# Side-chain swaps in a minibinder for peptidoglycan-associated lipoprotein

The surface our binder covered was a stretch of helix and the loops beside it, mixing charged and greasy side chains. It belonged to peptidoglycan-associated lipoprotein from Pseudomonadota. No experiment stood behind the effects on binding described here: the structures were computed, and a calculated interface score decided each outcome.

Target: MRTIKALAAMAMMLVIAACSSNQQEQAAGASTTVTPGSVADFRQNVGDRVFFDTDMSNIREDGRQTLTRQAEWLKKYTNYQITIAGHCDERGTREYNLALGERRANAAKQYLVAQGIPAQRIQTISYGKERPDPVGSDEAAWARNRRAVTELQ

Starting binder: FLAEVRRLMPRLRRAGSEEELRAIFKQLMDLIFDFFEEYAPRSPAAKRLADSLVDQIERAFEEQLRRLQ

Computed backbone of the complex, before any changes:
């Protein structure tokens, strides 16, 4: 029998055991409510969306605060590609809202780029009024639909 | 502002492809949104002008889209 092959197999088994031990510890730690660097961490602790006034695409002060937190988080967790989805409330035509959503997504992208996120990490898309969250025909629903949502890929 | 809208409207009405039509529409809407954001929140007259132009642009877009189909 080749003793060199036996020693290499022992070394591989030791590495596997170390990885298994690390996986077990990671699994135990990852069973908490929110894992740092996860999508849930981003949505819960950073905020994944910013909101706009009717017909506007400028970033409000509360939106600047959220996007600044997003940028800091994204610099820490560099493994995500980013899609910013622009959205509108139900009022107006599909084409109008498609164009407005595009401006909203681009405004959020420009802010993140200014905060140091590489532009090639960020794609934009507009859904116009086609993806309501929530569904509704009152100001409370409309205010929630005038948004740009940062989606981690 | 108005001069740029007047220059682009005939090009919208004459667009020879859906791709060109959508590109010109986007250019027009960007002009409208810039004007709206600068003037319309404090000027009802500016808002009425922007709304009227949006209506005209959308009608021209739909008419030309129909021709290209």
């Amino acid at each position: 029998m080749r003793t060199i092959k036996a020693l290499a197999a022992m070394a591989m088994m030791l590495v596997i055991a170390a990885c298994s031990s690390n996986q077990q510890e990671q699994a135990a730690g990852a069973s908490t409510t929110v894992t740092p660097g996860s999508v849930a961490d981003f949505r819960q602790n950073v905020g994944d969306r910013v909101f706009f006034d009717t017909d506007m695409s400028n970033i409000r002060e509360d939106g600047r605060q959220t996007l600044t937190r997003q940028a800091e988080w994204l610099k820490k967790y560099t493994n995500y590609q980013i899609t910013i989805a622009g959205h509108c409330d139900e009022r107006g035509t599909r084409e109008y809202n498609l164009a407005l959503g595009e401006r909203r997504a681009n405004a959020a992208k420009q802010y993140l780029v200014a905060q140091g996120i590489p532009a090639q990490r960020i794609q934009t898309i507009s859904y116009g009024k086609e993806r309501p969250d929530p569904v509704g025909s009152d100001e409370a629903a409309w205010a929630r639909n005038r948004r740009a949502v940062t989606e981690l890929q | 502002f108005l001069a740029e809208v007047r220059r682009l409207m005939p090009r919208l009405r004459r667009a020879g492809s859906e791709e060109e039509l959508r590109a010109i529409f986007k250019q027009l809407m960007d002009l409208i949104f810039d004007f709206f954001e600068e003037y319309a929140p404090r000027s009802p007259a500016a808002k009425r002008l922007a709304d009227s132009l949006v209506d005209q642009i959308e009608r021209a877009f739909e008419e030309q889209l129909r021709r290209l189909q």

The 69-residue binder laid its second and third helices against the target's helical E95, Y96, A99 and R103, and reached loop residues M56, S57 and T93. Every swap was in the binder, and each mutant faced the incumbent, the best design up to then.

## F to Y at position 25, L to P at position 31

With F to Y at position 25 and L to P at position 31, the modelled interaction got stronger, and this mutant became the incumbent. On helix 2, the binder's new Y25 still leaned on target E95 and added a hydrogen bond to the backbone of target Y96. Position 31 made no lasting contact either way. The hydroxyl offered a plausible explanation, although this pair could not isolate it.

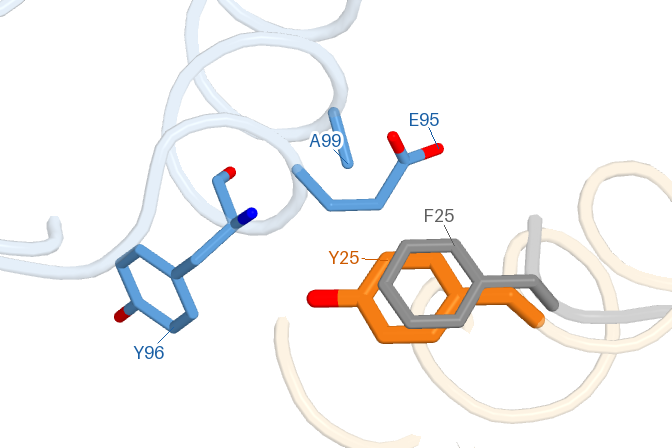
F to Y at position 25 beside E95, Y96 and A99, with the old side chain gray, the new one orange and target residues blue. Only one of the repeated predictions is pictured each time, with dashes for its possible hydrogen bonds; some don't hold up in repeat predictions, and the text doesn't count them.

## F to Y at position 33, F to L at position 61

Combining F to Y at position 33 with F to L at position 61 was expected to hurt badly, and no reliable binding arrangement emerged. Binder F33, on helix 2, had nestled among target Y96, A99, L100 and R103; F61, on helix 3, had rested against target E95. Either swap could have been responsible.

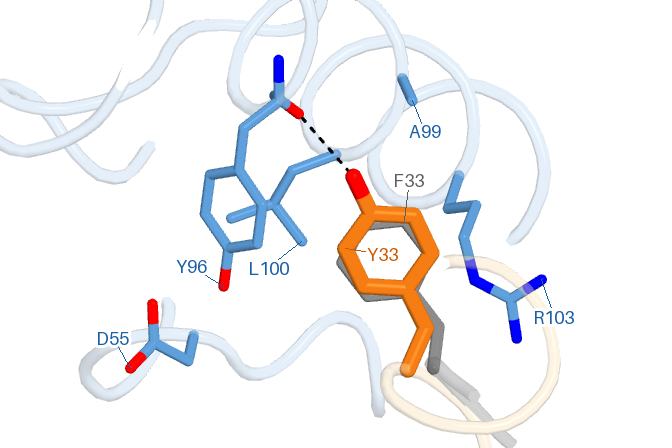
F to Y at position 33, near target Y96, A99, L100 and R103.

## E to D at position 58

Shortening E to D at position 58 was superior by the score and was carried forward. Both acids, on helix 3, touched and hydrogen-bonded to target T93. Elsewhere, binder F36 and K47 gained contact with target D55, the latter through a salt bridge, while binder D51 brought a like charge close. Perhaps the shorter side chain let the helices settle differently.

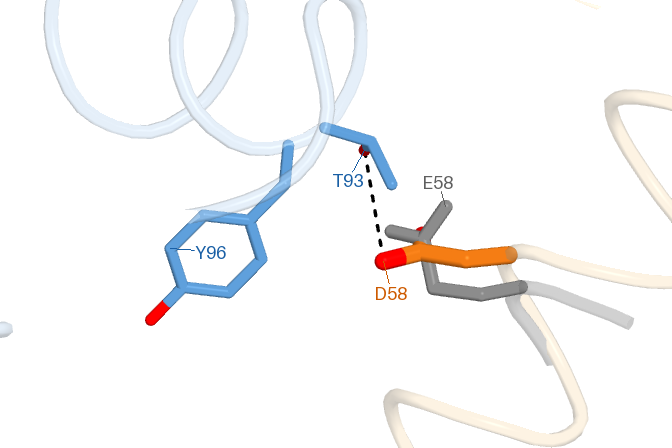
E to D at position 58, with target T93 and Y96.

## F to W at position 33, D to E at position 34

The modelled interaction got much weaker with F to W at position 33 and D to E at position 34. The tryptophan kept the phenylalanine's partners and even hydrogen-bonded to target Y96. However, binder D34 had formed a salt bridge with target R103, which the longer glutamate only grazed. That loss, or the bulkier ring, may have outweighed the new bond.

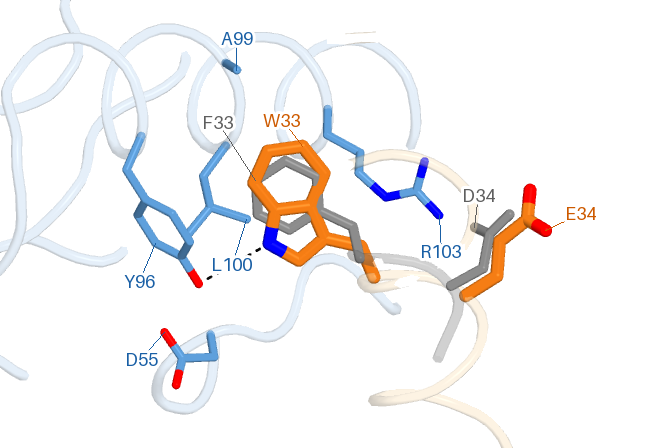
F to W at position 33 and D to E at position 34, near target Y96 and R103.

## F to L at position 61

Alone, F to L at position 61 was inferior by the score. Leucine still met target E95, but presumably covered it less well than a broad ring.

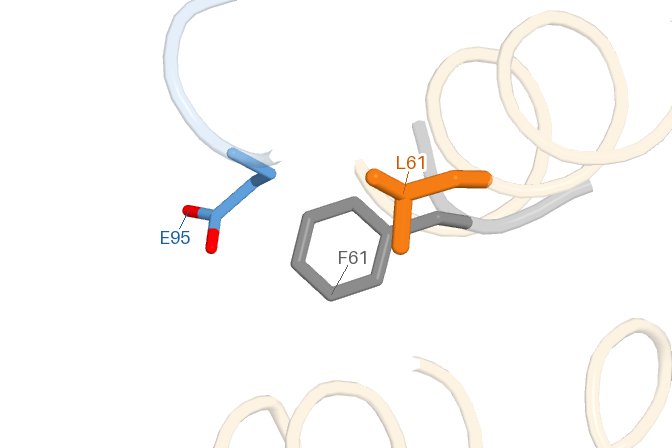
F to L at position 61, beside target E95.

## F to M at position 33

Swapping F to M at position 33 left the score about level, so the incumbent stayed. Methionine touched the same four target residues, suggesting that a flexible hydrophobic chain could stand in for the ring.

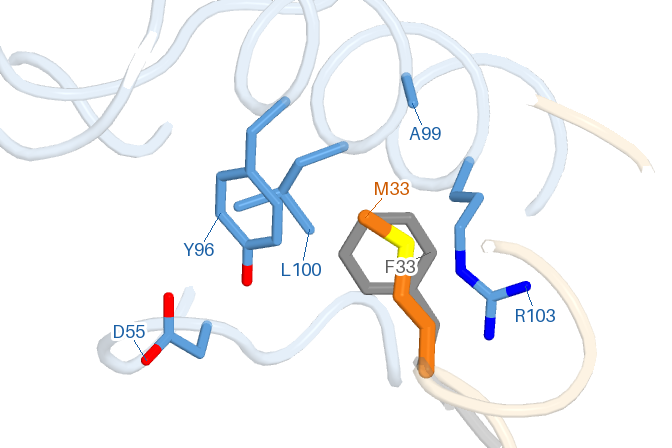
F to M at position 33, among target Y96, A99, L100 and R103.

## F to D at position 36, F to L at position 61

Together, F to D at position 36 and F to L at position 61 were expected to hurt. On helix 2, a ring lying against target D55 became a negative charge beside another. Repulsion was plausible, but the leucine, still touching target E95, had already been unfavorable alone.

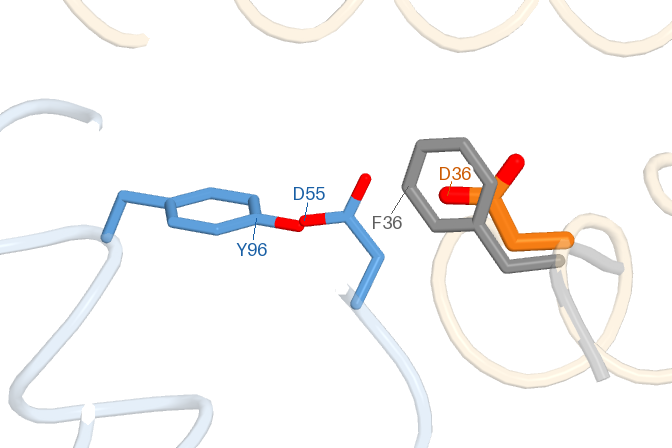
F to D at position 36, with target D55 and Y96.

## F to K at position 33, K to R at position 47

The mutant with F to K at position 33 and K to R at position 47 was far inferior by the score and could not be placed confidently. Arginine preserved the charge that had linked helix 3 to target D55. I suspected the lysine more, since it brought positive charge to a greasy patch bordered by target R103.

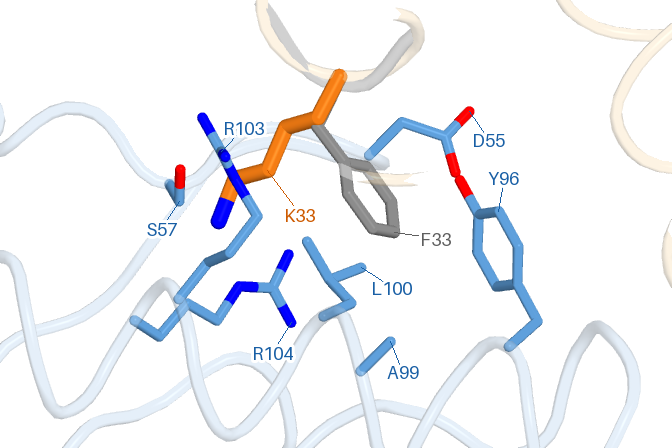
F to K at position 33, overlaid on the earlier pose, near target Y96, L100 and R103.

## D to Q at position 58

Changing D to Q at position 58 made the modelled interaction much weaker, leaving no dependable arrangement. Glutamate, of similar length, had been workable beside target T93, so losing the negative charge seemed a likelier cause than size.

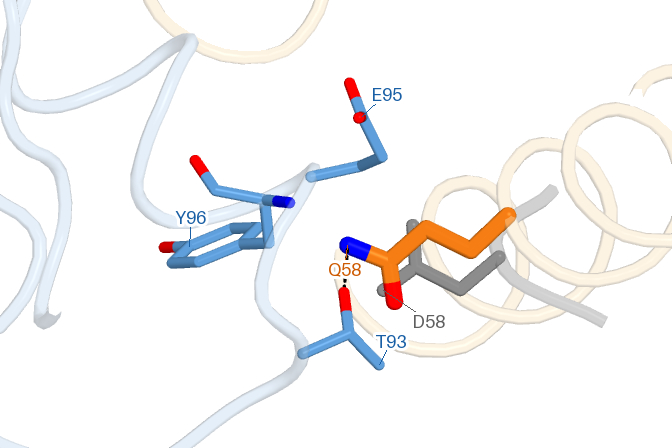
D to Q at position 58, with target T93, E95 and Y96.

## Y to F at position 25

Reverting Y to F at position 25 was expected to hurt. The ring still touched target E95 and Y96, but the backbone hydrogen bond vanished, as did binder K47's salt bridge. Since only a hydroxyl had been removed, this supported its value.

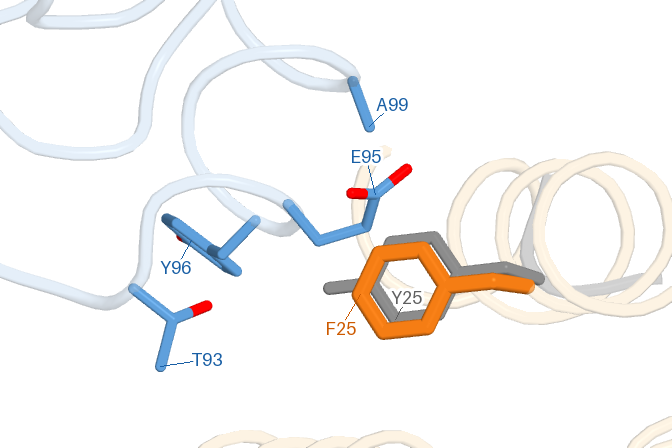
Y to F at position 25, beside target E95 and Y96.

## D to Y at position 34, F to W at position 61

With D to Y at position 34 and F to W at position 61, the mutant was far inferior by the score, and its placement was uncertain. It gave up an acid paired with target R103 and enlarged the ring at target E95; their effects could not be separated.

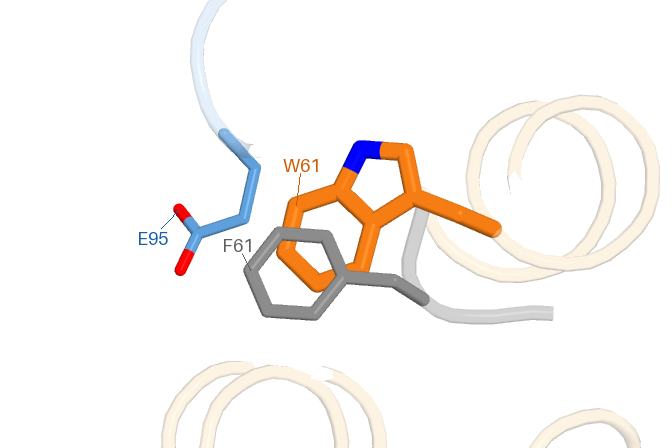
F to W at position 61, beside target E95.

## E to R at position 37, F to W at position 61

Pairing E to R at position 37 with F to W at position 61 was expected to hurt severely, and gave no trustworthy complex. From helix 2, binder E37 had hydrogen-bonded to target S57 and formed a salt bridge with target R103. Reversing its charge could have caused repulsion, though the tryptophan remained a suspect too.

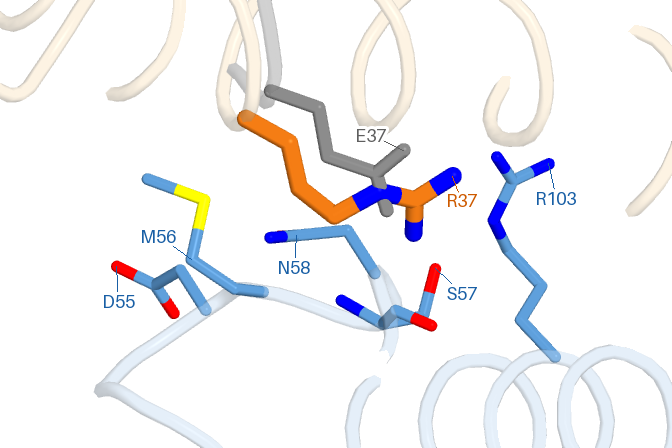
E to R at position 37, overlaid on the earlier pose, near target M56, S57 and R103.

## F to E at position 33

After F to E at position 33, the modelled interaction got far weaker, with no convincing fit. Even with target R103 nearby, an acid apparently could not replace hydrophobic contact with target Y96, A99 and L100.

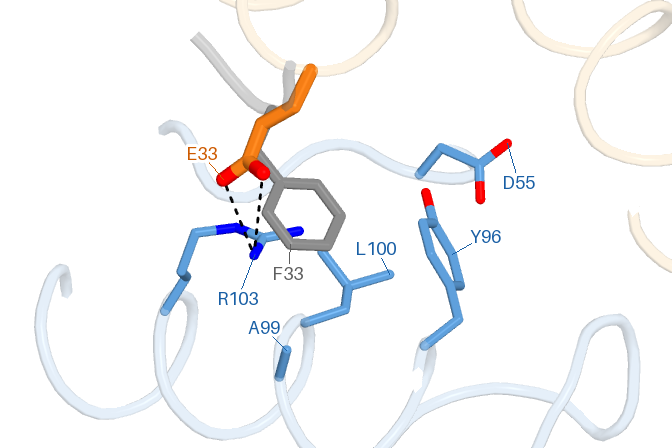
F to E at position 33, among target Y96, A99, L100 and R103.

## R to N at position 22, F to M at position 33

Making R to N at position 22 alongside F to M at position 33 was far inferior by the score and left the binding arrangement unresolved. Methionine alone had been tolerated, which pointed to position 22 on helix 2. Short, neutral asparagine could not reproduce arginine's salt bridge with target E95.

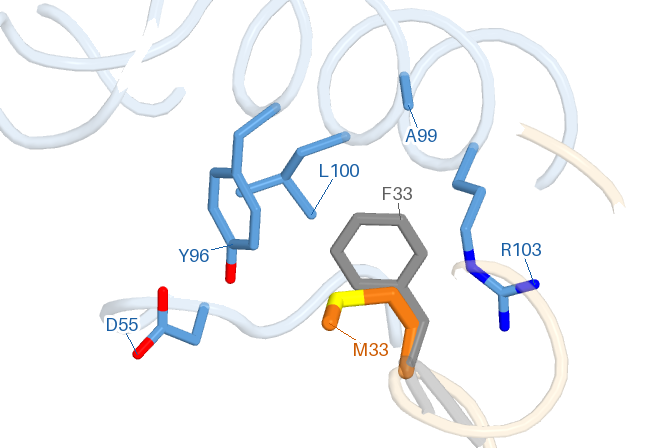
F to M at position 33, overlaid on the earlier pose, near target Y96, A99 and L100.

## D to W at position 30, V to L at position 54

The modelled interaction weakened with D to W at position 30 and V to L at position 54. On helix 2, tryptophan lay against target R103 and N106, replacing a salt bridge to R103. On helix 3, leucine touched target Y96 as valine had. Binder K47 also lost its salt bridge, so the added bulk may have shifted the fit.

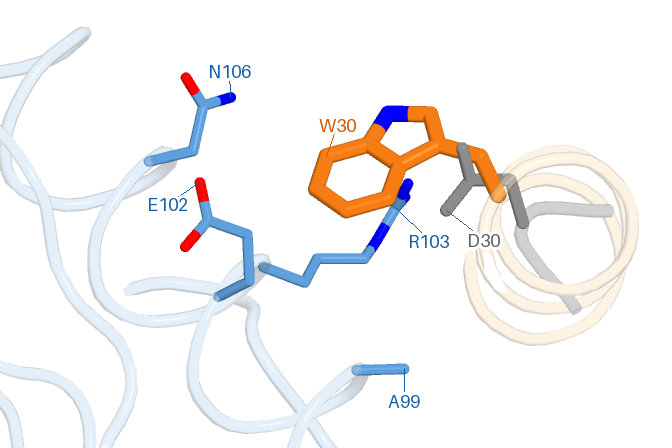
D to W at position 30, near target R103 and N106.

## D to Q at position 30, F to R at position 36

Introducing D to Q at position 30 and F to R at position 36 was expected to help, and both entered the incumbent. Glutamine traded the salt bridge with target R103 for a hydrogen bond. Arginine touched target D55 and M56, hydrogen-bonded to target Y96 and took over the D55 salt bridge from binder K47. Its long, charged chain seemed well suited there, but neither swap was tested alone.

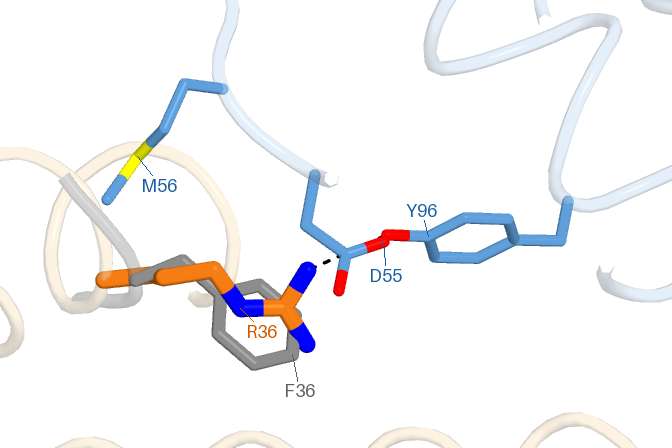
F to R at position 36, with target D55, M56 and Y96.

## R to Q at position 14, K to F at position 26

A mutant carrying R to Q at position 14 and K to F at position 26 was far inferior by the score and lacked a credible placement. Neither original residue, on helices 1 and 2 respectively, touched the target consistently, so contacts offered no explanation.

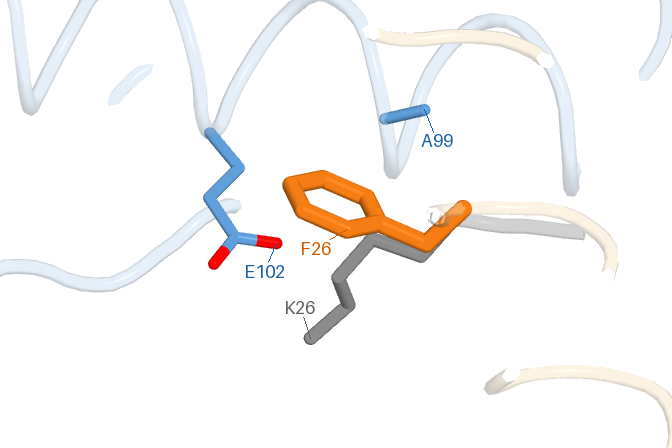
K to F at position 26, overlaid on the earlier pose, near target A99 and E102.

## K to F at position 26

By itself, K to F at position 26 was expected to hurt greatly, again without a reliable complex. This swap was therefore sufficient, for reasons the contacts did not reveal. Possibly the lysine's charge suited the acidic target surface nearby.

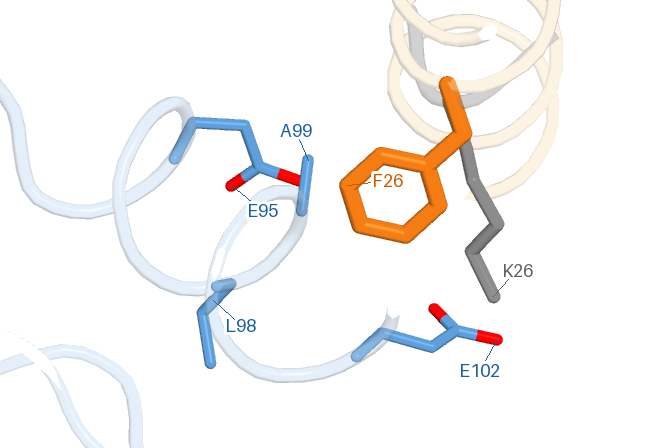
K to F at position 26, overlaid on the earlier pose, near target E95, A99 and E102.

## What the predictions favored

The last incumbent was the best overall, far superior to the start by the score, with a confidently modelled interface. It carried Y25, Q30, P31, R36 and D58.

Final binder: FLAEVRRLMPRLRRAGSEEELRAIYKQLMQPIFDFREEYAPRSPAAKRLADSLVDQIDRAFEEQLRRLQ

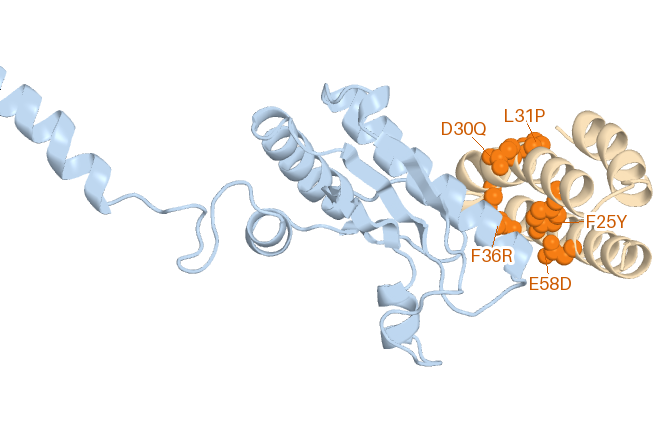
The final complex, with the target pale blue, the binder pale orange and side chains changed from the start as orange spheres.

The predictions favored a hydrophobic center: F or M at binder position 33, against target Y96, A99 and L100. Around target E95, they favored the binder's positive R22, the ring of F61, and Y25 with its hydroxyl reaching the neighboring backbone. A short acid at position 58 suited target T93. Binder D34 and E37 supplied negative partners for target R103, while R36 at target D55 and Q30 at target R103 were favored as a pair.

The swaps to avoid, by these predictions, were an acid at position 33, glutamine at 58, leucine at 61 and phenylalanine at 26. On the less certain evidence of double mutants, the target also disfavored disturbing the salt bridges from binder positions 22, 34 and 37.